User: Which surface of aspartate 1-decarboxylase does this antibody Fv cover?

Target: MLRKLLKSKLHRATLTGAELHYEGSLGVDEDLLKAAGLQPNEAVHVWNVNNGSRLQTYVVPAPAGSGAVCLYGSVARKGQAGDVVIIAAFGWMDEEEARVHRPQVVLLGEGNQVKAVR

Starting design: VH: EVQLVQSGAEVKKPGASVKVSCKASGYSFTFSVFHWVRQAPGQGLEWIGYIVPLIGKITYRRKFQGRVTMTADTSTSTVYMELSSLRSEDTAVYYCARILPGNYFSGAMDYWGQGTLVTVSS VL: DVQVTQSPSSLSASVGDRVTITCRSSQSLLSIYGNTYLSWYLHKPGKAPQLLIYEMSKRASGVPDRFSGSGSGTDFTLTISSLQPEDFATYYCQQYLKGTLTFGQGTKVEIK

The predicted pose of the binder on its target:
Amino acid sequence: MLRKLLKSKLHRATLTGAELHYEGSLGVDEDLLKAAGLQPNEAVHVWNVNNGSRLQTYVVPAPAGSGAVCLYGSVARKGQAGDVVIIAAFGWMDEEEARVHRPQVVLLGEGNQVKAVR
Amino acid sequence: EVQLVQSGAEVKKPGASVKVSCKASGYSFTFSVFHWVRQAPGQGLEWIGYIVPLIGKITYRRKFQGRVTMTADTSTSTVYMELSSLRSEDTAVYYCARILPGNYFSGAMDYWGQGTLVTVSS
Amino acid sequence: DVQVTQSPSSLSASVGDRVTITCRSSQSLLSIYGNTYLSWYLHKPGKAPQLLIYEMSKRASGVPDRFSGSGSGTDFTLTISSLQPEDFATYYCQQYLKGTLTFGQGTKVEIK
């Protein structure tokens, strides 16, 4: 049996932009992707703390150290620069993997800097 | 229309400070990354640092750490760069430049201010 | 810091010439996720710099098709396929790999 579990999340990232007329989905600083164990094109959920919206998209890399977290394309309707979001990735795991799995939670602070990894 | 309008030329003595302003219009100020770049006479372009007003992120080039302060005033859509302990080698044209959110994460500066000449002479 | 070095430091050319300028980085500008963080600028005296190319090969808005960029992880080329009178200027490459920026020393393109 496969179970879908939280793999990792970026907790309380600040959106740095929302651009409707661009290719892509969610641009994320490469340091943040690495901290959350995310790969390019990996599927994520984005939960907007400011307006309550939820969306599904995929991540694309932005330069390391940029602090970038930007919505691109149609999902840009679901937020604006300044909104606080939670970015969550899920994975399918068999019963053995699920039993020992611990989700990686990346807590963000000012400047979208990594404050802690739990 | 995206515009960056910088403050006027300044003449300073060694040891003084200078604060250059850069007023932005055209897009939301808070959606931009602002860089400061200078060019001394006969030299190439030199990056000083950047500020992202929305998230409070500031990065200075190591060479300027301790002498440069970047700030932003969202109410006036203005970023500032202050350089202290001025020396003759700080004589340069200082540019502000912005990255709009749609400029694909390249660090590419597609909008520039007109430049501010700062002259440091004894 | 990542350094970028341009060649040549200057060149002379005529209107209509094909011009190439090279930029070499002290380390790869290819990110661990496959993006290449190199830009090219044009700068004329008394004017602000103008972005030409970003992400190695993408033309900025309003930049004519005669400008193109290419390269690999450490070696990059700006090509002007047919030089125009307005293209006589100093050209800079610039890296943005790890949140800091470094410019090349510049290449002055002069009228022959």

Advisor: It covers a patch of strands and loops, including Thr14 to Glu19 and Pro61 to Ala68, bordered by a helix carrying Glu30 and Lys34. All structures and outcomes here come from computational predictions of the interface, not from measurements. Binder residues are marked heavy or light and numbered sequentially along each chain; unmarked residues belong to the target.

User: The first step combines heavy I55S and light Y37L. The isoleucine lies against Thr14, Thr16, Gly67 and Gly111, while the tyrosine hydrogen-bonds to Glu30 and touches Pro63. Is this likely to hurt the interaction?

Advisor: Yes, it is predicted to hurt, so the start remains the working design. The variant cannot be placed reliably, leaving its contacts unknown. Both side chains shrink, which plausibly sacrifices packing and the Glu30 bond.

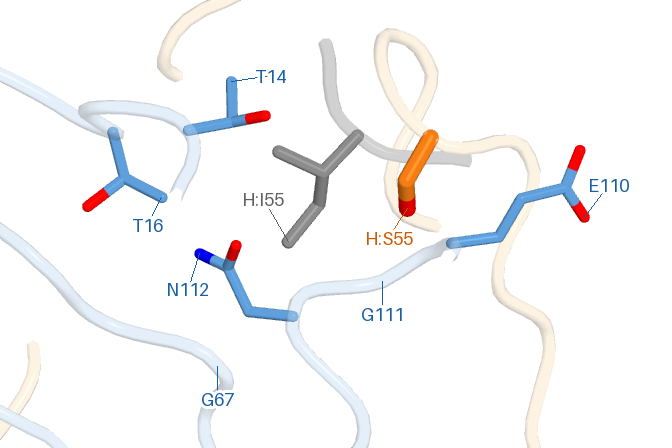
Heavy I55S laid onto the earlier pose near Thr14, Thr16 and Gly111, with the old side chain gray, the new one orange and target residues blue. Each close-up shows one of several predicted models, with close polar atoms joined by dashes; the text counts only contacts that most of the models share.

User: Heavy Leu54 rests on Thr16, Ala81 and Gly82, and heavy Gly102 grazes Glu19 and Tyr22. Is binding preserved with heavy L54D and G102S?

Advisor: No, predicted binding is reduced, and neither is kept. The pose is again uncertain, though putting a charge against a largely nonpolar spot may be costly.

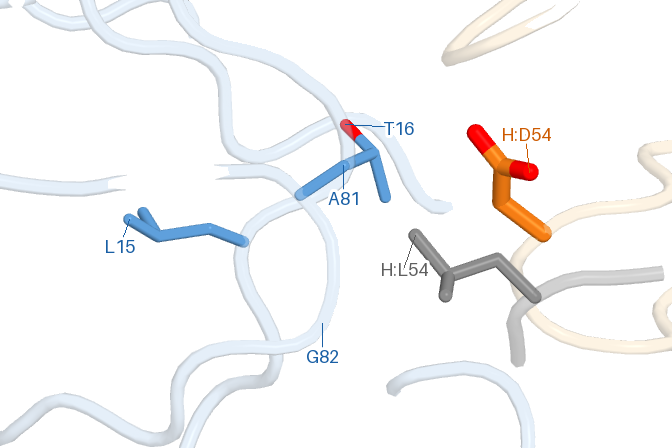
Heavy L54D beside Thr16, Ala81 and Gly82.

User: Heavy Phe31 leans on Ala81, and light Ile32 just reaches Glu30 and Lys34. Does heavy F31G with light I32Y gain or lose affinity?

Advisor: It gains a great deal of predicted affinity and becomes the working design. Light Tyr32 lies along Lys34 and bonds to Glu30 through its own backbone, while heavy Gly31 only brushes Thr16. Heavy Tyr27 gains a hydrogen bond to Glu19, and light Tyr33 adds contacts with Leu33 and Gln39. The new ring may suit lysine's hydrocarbon stem, and removing the phenylalanine may let its loop settle, but their contributions cannot be separated.

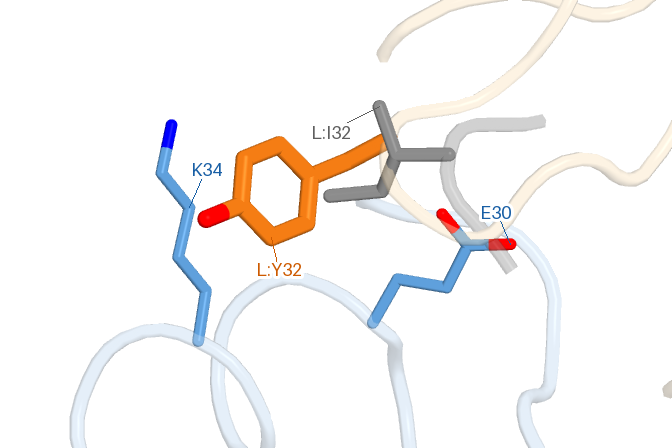
Light I32Y beside Glu30 and Lys34.

User: Heavy Phe105 now contacts Gly27, Val60, Pro61 and Tyr72, while heavy Gly107 skims Pro63. With heavy F105L and G107W, is binding increased, decreased or unchanged?

Advisor: Increased, in the model, and both carry forward. The leucine fits against Val60, Ala62 and Tyr72, and the tryptophan covers Pro63 and Ser66, although light Tyr33 loses its bond to Leu33. The pair probably keeps one hydrophobic patch filled while burying more of another.

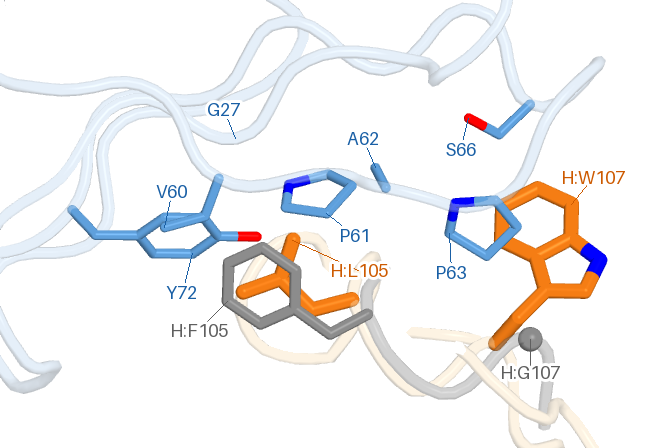
Heavy F105L and G107W among Val60, Ala62, Pro63, Ser66 and Tyr72.

User: Heavy Thr30 hardly meets Ala81, and light Ser31 hydrogen-bonds to Glu30. Which binds more strongly, the working design or a variant with heavy T30V and light S31R?

Advisor: The working design is predicted to be stronger. The valine stays peripheral, and the arginine forms a salt bridge with Glu30, but light Tyr32 comes off Lys34. The longer side chain may disturb its neighbour more than the charge pair repays.

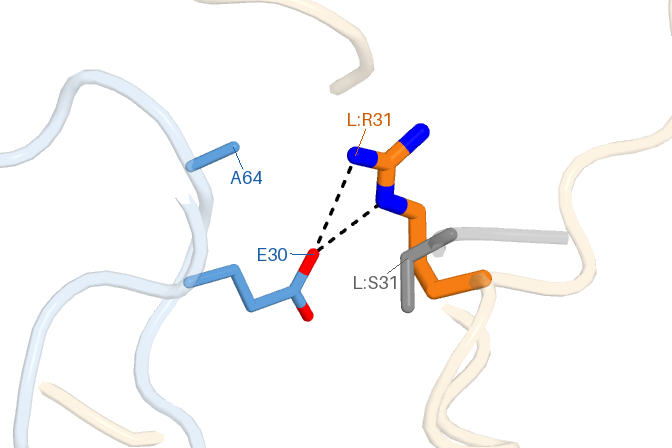
Light S31R near Glu30 and Ala64.

User: Heavy Pro101 sits on Gly17 and Glu19, its backbone bonded to Tyr72, and heavy Trp107 covers Pro63 and Ser66. Would heavy P101Y with W107F hurt?

Advisor: Yes, it is expected to, so both are dropped. The tyrosine keeps the proline's contacts and adds Ala18 and Ala81, while the phenylalanine keeps the tryptophan's partners. The contacts do not explain the loss; a looser loop or a smaller ring might.

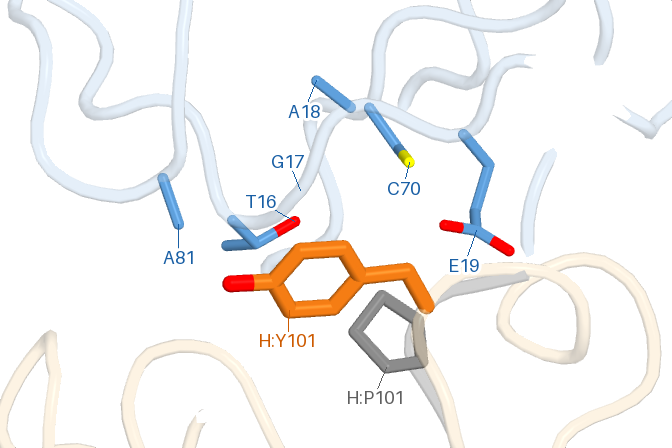
Heavy P101Y beside Gly17, Ala18, Glu19 and Ala81.

User: Heavy Y27K and P101K replace the tyrosine bonded to Glu19 and the proline resting against it. Is binding preserved?

Advisor: No, modelled binding falls, and the working design stands. Heavy Lys27 finds no stable partner, heavy Lys101 makes a backbone bond to Tyr22, and heavy Tyr104 takes up the bond to Tyr72. Neither lysine pairs with Glu19, suggesting that nearby positive charge cannot replace a good fit.

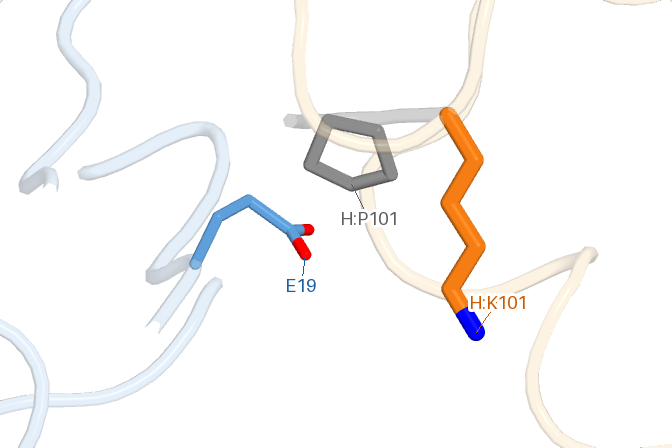
Heavy P101K near Glu19, with the old binder laid onto the new pose.

User: Heavy Ile55 sits among Thr14, Thr16, Gly67 and Gly111, and light Ser31 bonds to Glu30. Does heavy I55M with light S31K gain or lose affinity?

Advisor: It loses predicted affinity heavily and is set aside. The methionine reaches Asn112 but gives up Gly67 and a backbone-to-backbone bond with Gly111. The lysine scarcely engages Glu30, and light Tyr33 loses its Lys34 bond and Gln39 contact. Both long, flexible side chains may fit poorly where compact ones sat.

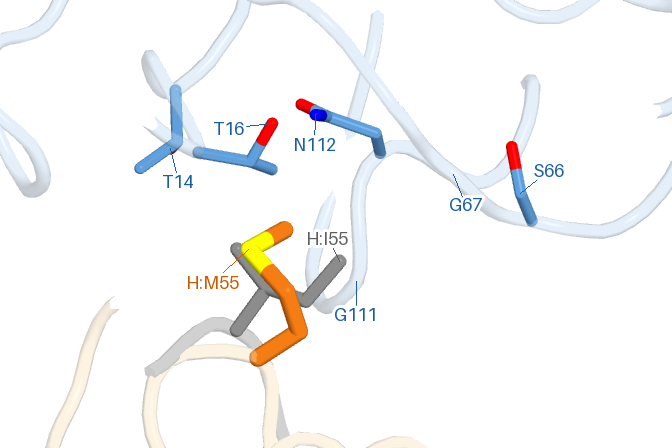
Heavy I55M among Thr14, Thr16, Gly67, Gly111 and Asn112.

User: Heavy Tyr104 touches Thr16 and Ala68, while light Tyr96 lies on Pro63 and bonds to the Ala64 backbone. How would you classify binding with heavy Y104L and light Y96N?

Advisor: Decreased, by prediction, so both tyrosines stay. The leucine retains only Ala68, and the asparagine makes just glancing contact with Pro63. Light Tyr33 regains its Leu33 bond, but that apparently cannot offset the lost reach of the rings.

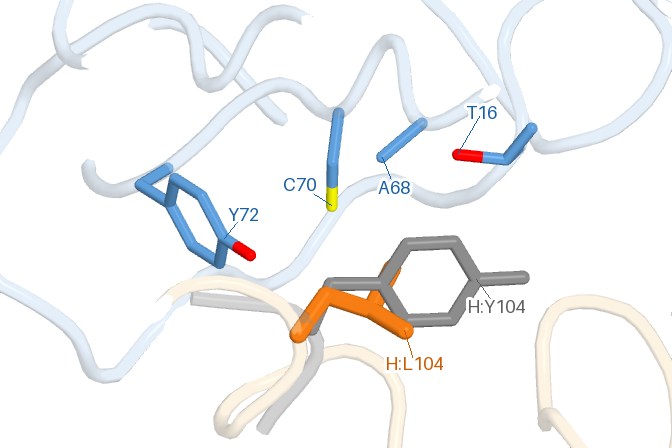
Heavy Y104L near Thr16, Ala68, Cys70 and Tyr72.

User: Heavy Gly31 brushes Thr16, and heavy Tyr50 bonds to the Gly65 backbone. How does heavy G31A with Y50R rank against the working design?

Advisor: They look equivalent in the prediction, and the working design is retained. The alanine lightly touches Thr16 and Ala81. The arginine preserves the Gly65 bond, while heavy Lys57 trades its own bond there for contact with Gly67. Either hydrogen-bond donor seems workable at heavy position 50.

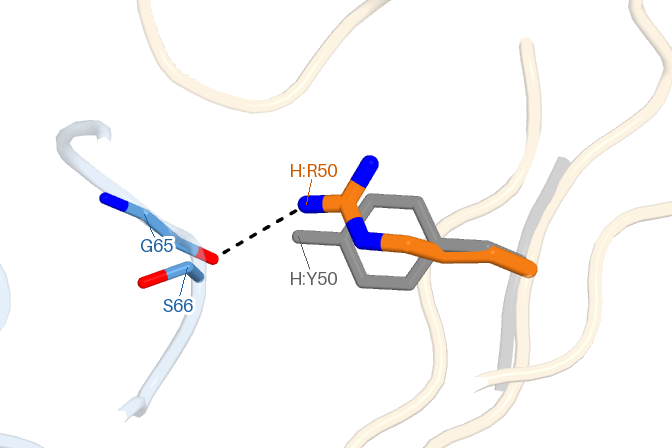
Heavy Y50R beside Gly65 and Ser66.

User: Heavy Val52 and light Lys98 make only marginal contact, with Ser66 and Ala64 respectively. Is heavy V52K with light K98R likely to hurt?

Advisor: Yes, computed binding weakens, and neither is adopted. The new lysine and light Tyr96 bond to the Ser66 backbone, and the arginine forms a salt bridge with Asp31. However, heavy Tyr50 loses its Gly65 bond, and heavy Ile55 leaves Thr16 and Gly67. The lysine may be crowding its neighbours.

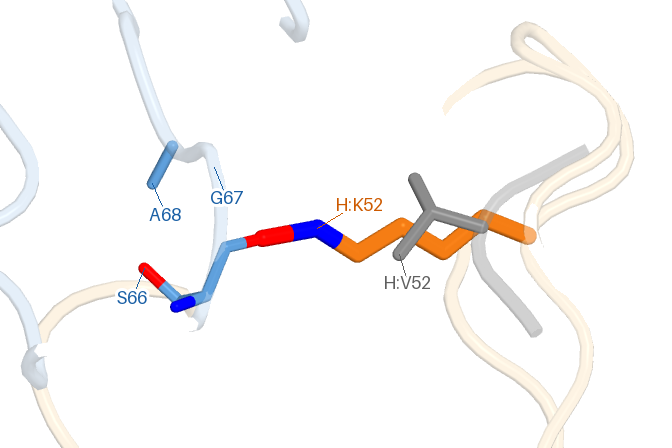
Heavy V52K beside Ser66, Gly67 and Ala68.

User: Heavy T30W alone replaces the threonine at the fringe of Ala81. Does it gain or lose affinity?

Advisor: Neither; predicted affinity is about the same, and the threonine stays. The tryptophan makes no lasting contact, so this position probably lies outside the useful interface.

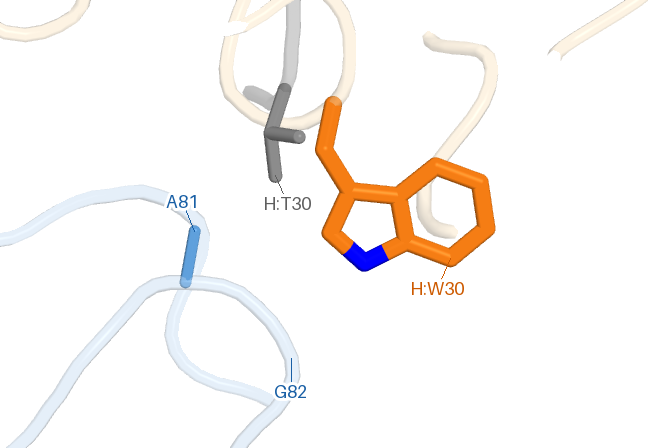
Heavy T30W with Ala81 and Gly82.

User: Heavy L54V shortens the leucine lying on Thr16, Ala81 and Gly82. Is binding increased, decreased or unchanged?

Advisor: Increased, in the model, and the substitution joins the working design. Valine keeps Thr16 and Ala81 but releases Gly82. Heavy Tyr27 gains a bond to the Ala18 backbone, and light Tyr96 adds packing against Ala64 and a bond to the Ser66 backbone, while heavy Pro101 leaves Glu19. A smaller nonpolar side chain may let both chains seat more closely.

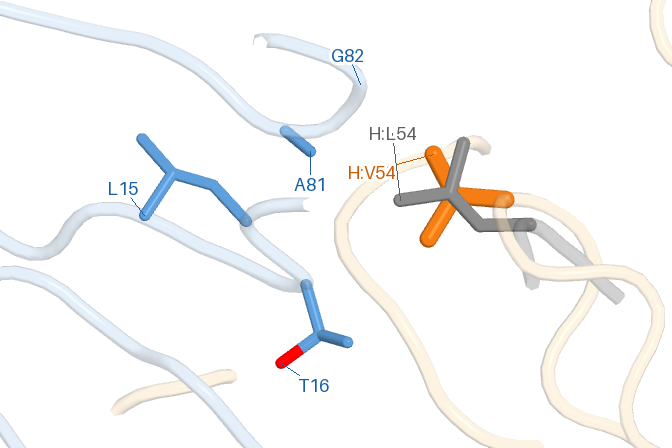
Heavy L54V beside Thr16, Ala81 and Gly82.

User: Heavy Val54 meets Thr16 and Ala81, and heavy Leu105 now contacts Tyr22, Val60, Ala62 and Tyr72. Which is stronger, the working design or heavy V54Y with L105Y?

Advisor: The working design, by a wide predicted margin. Heavy Tyr54 keeps only Ala81, and heavy Tyr105 has no consistent contact. Heavy Thr30, Gly31 and Pro101 pick up contacts, but the proline leaves Gly17 and heavy Tyr27 loses its bonds to Ala18 and Glu19. The rings may force the heavy chain to shift, though this step cannot show which matters more.

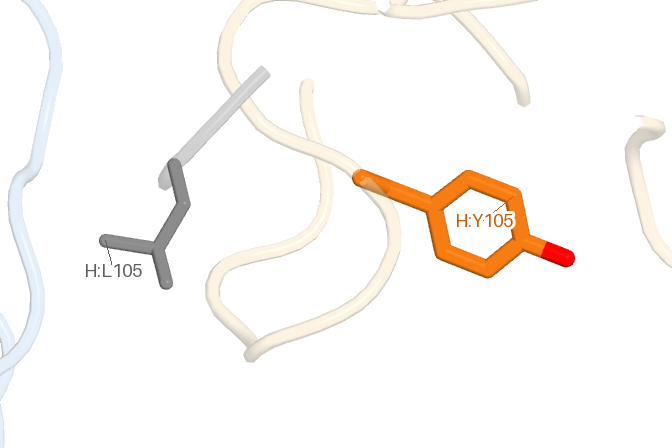
Heavy L105Y, with the old binder laid onto the new pose and no target residue close enough to draw.

User: Which design ranks highest overall?

Advisor: The one carrying heavy F31G, L54V, F105L and G107W with light I32Y. It is predicted to bind far better than the start, and its interface is modelled with confidence.

Final design: VH: EVQLVQSGAEVKKPGASVKVSCKASGYSFTGSVFHWVRQAPGQGLEWIGYIVPVIGKITYRRKFQGRVTMTADTSTSTVYMELSSLRSEDTAVYYCARILPGNYLSWAMDYWGQGTLVTVSS VL: DVQVTQSPSSLSASVGDRVTITCRSSQSLLSYYGNTYLSWYLHKPGKAPQLLIYEMSKRASGVPDRFSGSGSGTDFTLTISSLQPEDFATYYCQQYLKGTLTFGQGTKVEIK

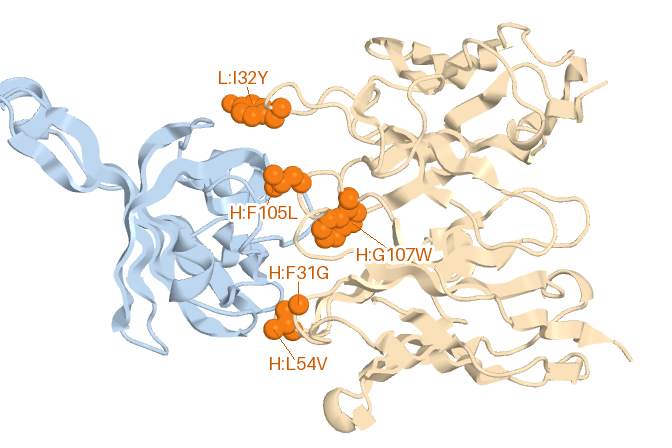
The final complex, with the target pale blue, the binder pale orange and side chains that differ from the start as orange spheres.

User: What does this target want from a binder?

Advisor: The predictions favor compact nonpolar side chains across the strands and loops: heavy Val54 on Thr16 and Ala81, heavy Ile55 by Thr14 and Gly111, heavy Pro101 on Gly17, and heavy Leu105 by Val60 and Tyr72. They favor aromatic rings over Pro63, from heavy Trp107 and light Tyr37 and Tyr96, and along the helix, from light Tyr32 and Tyr33. Heavy Tyr104 spans Thr16 and Ala68. Neutral hydrogen-bond donors suit the acids, with heavy Tyr27 at Glu19 and light Ser31, Asn35 and Tyr37 at Glu30, while heavy Tyr50 and Lys57 hold the Gly65 backbone.

They disfavor charge or a large ring at heavy 54, tyrosine at heavy 105, trimming the interface aromatics, and long basic residues that unsettle neighbouring contacts, even when a salt bridge forms. Most of these preferences rest on paired substitutions; only the gain from heavy L54V is isolated.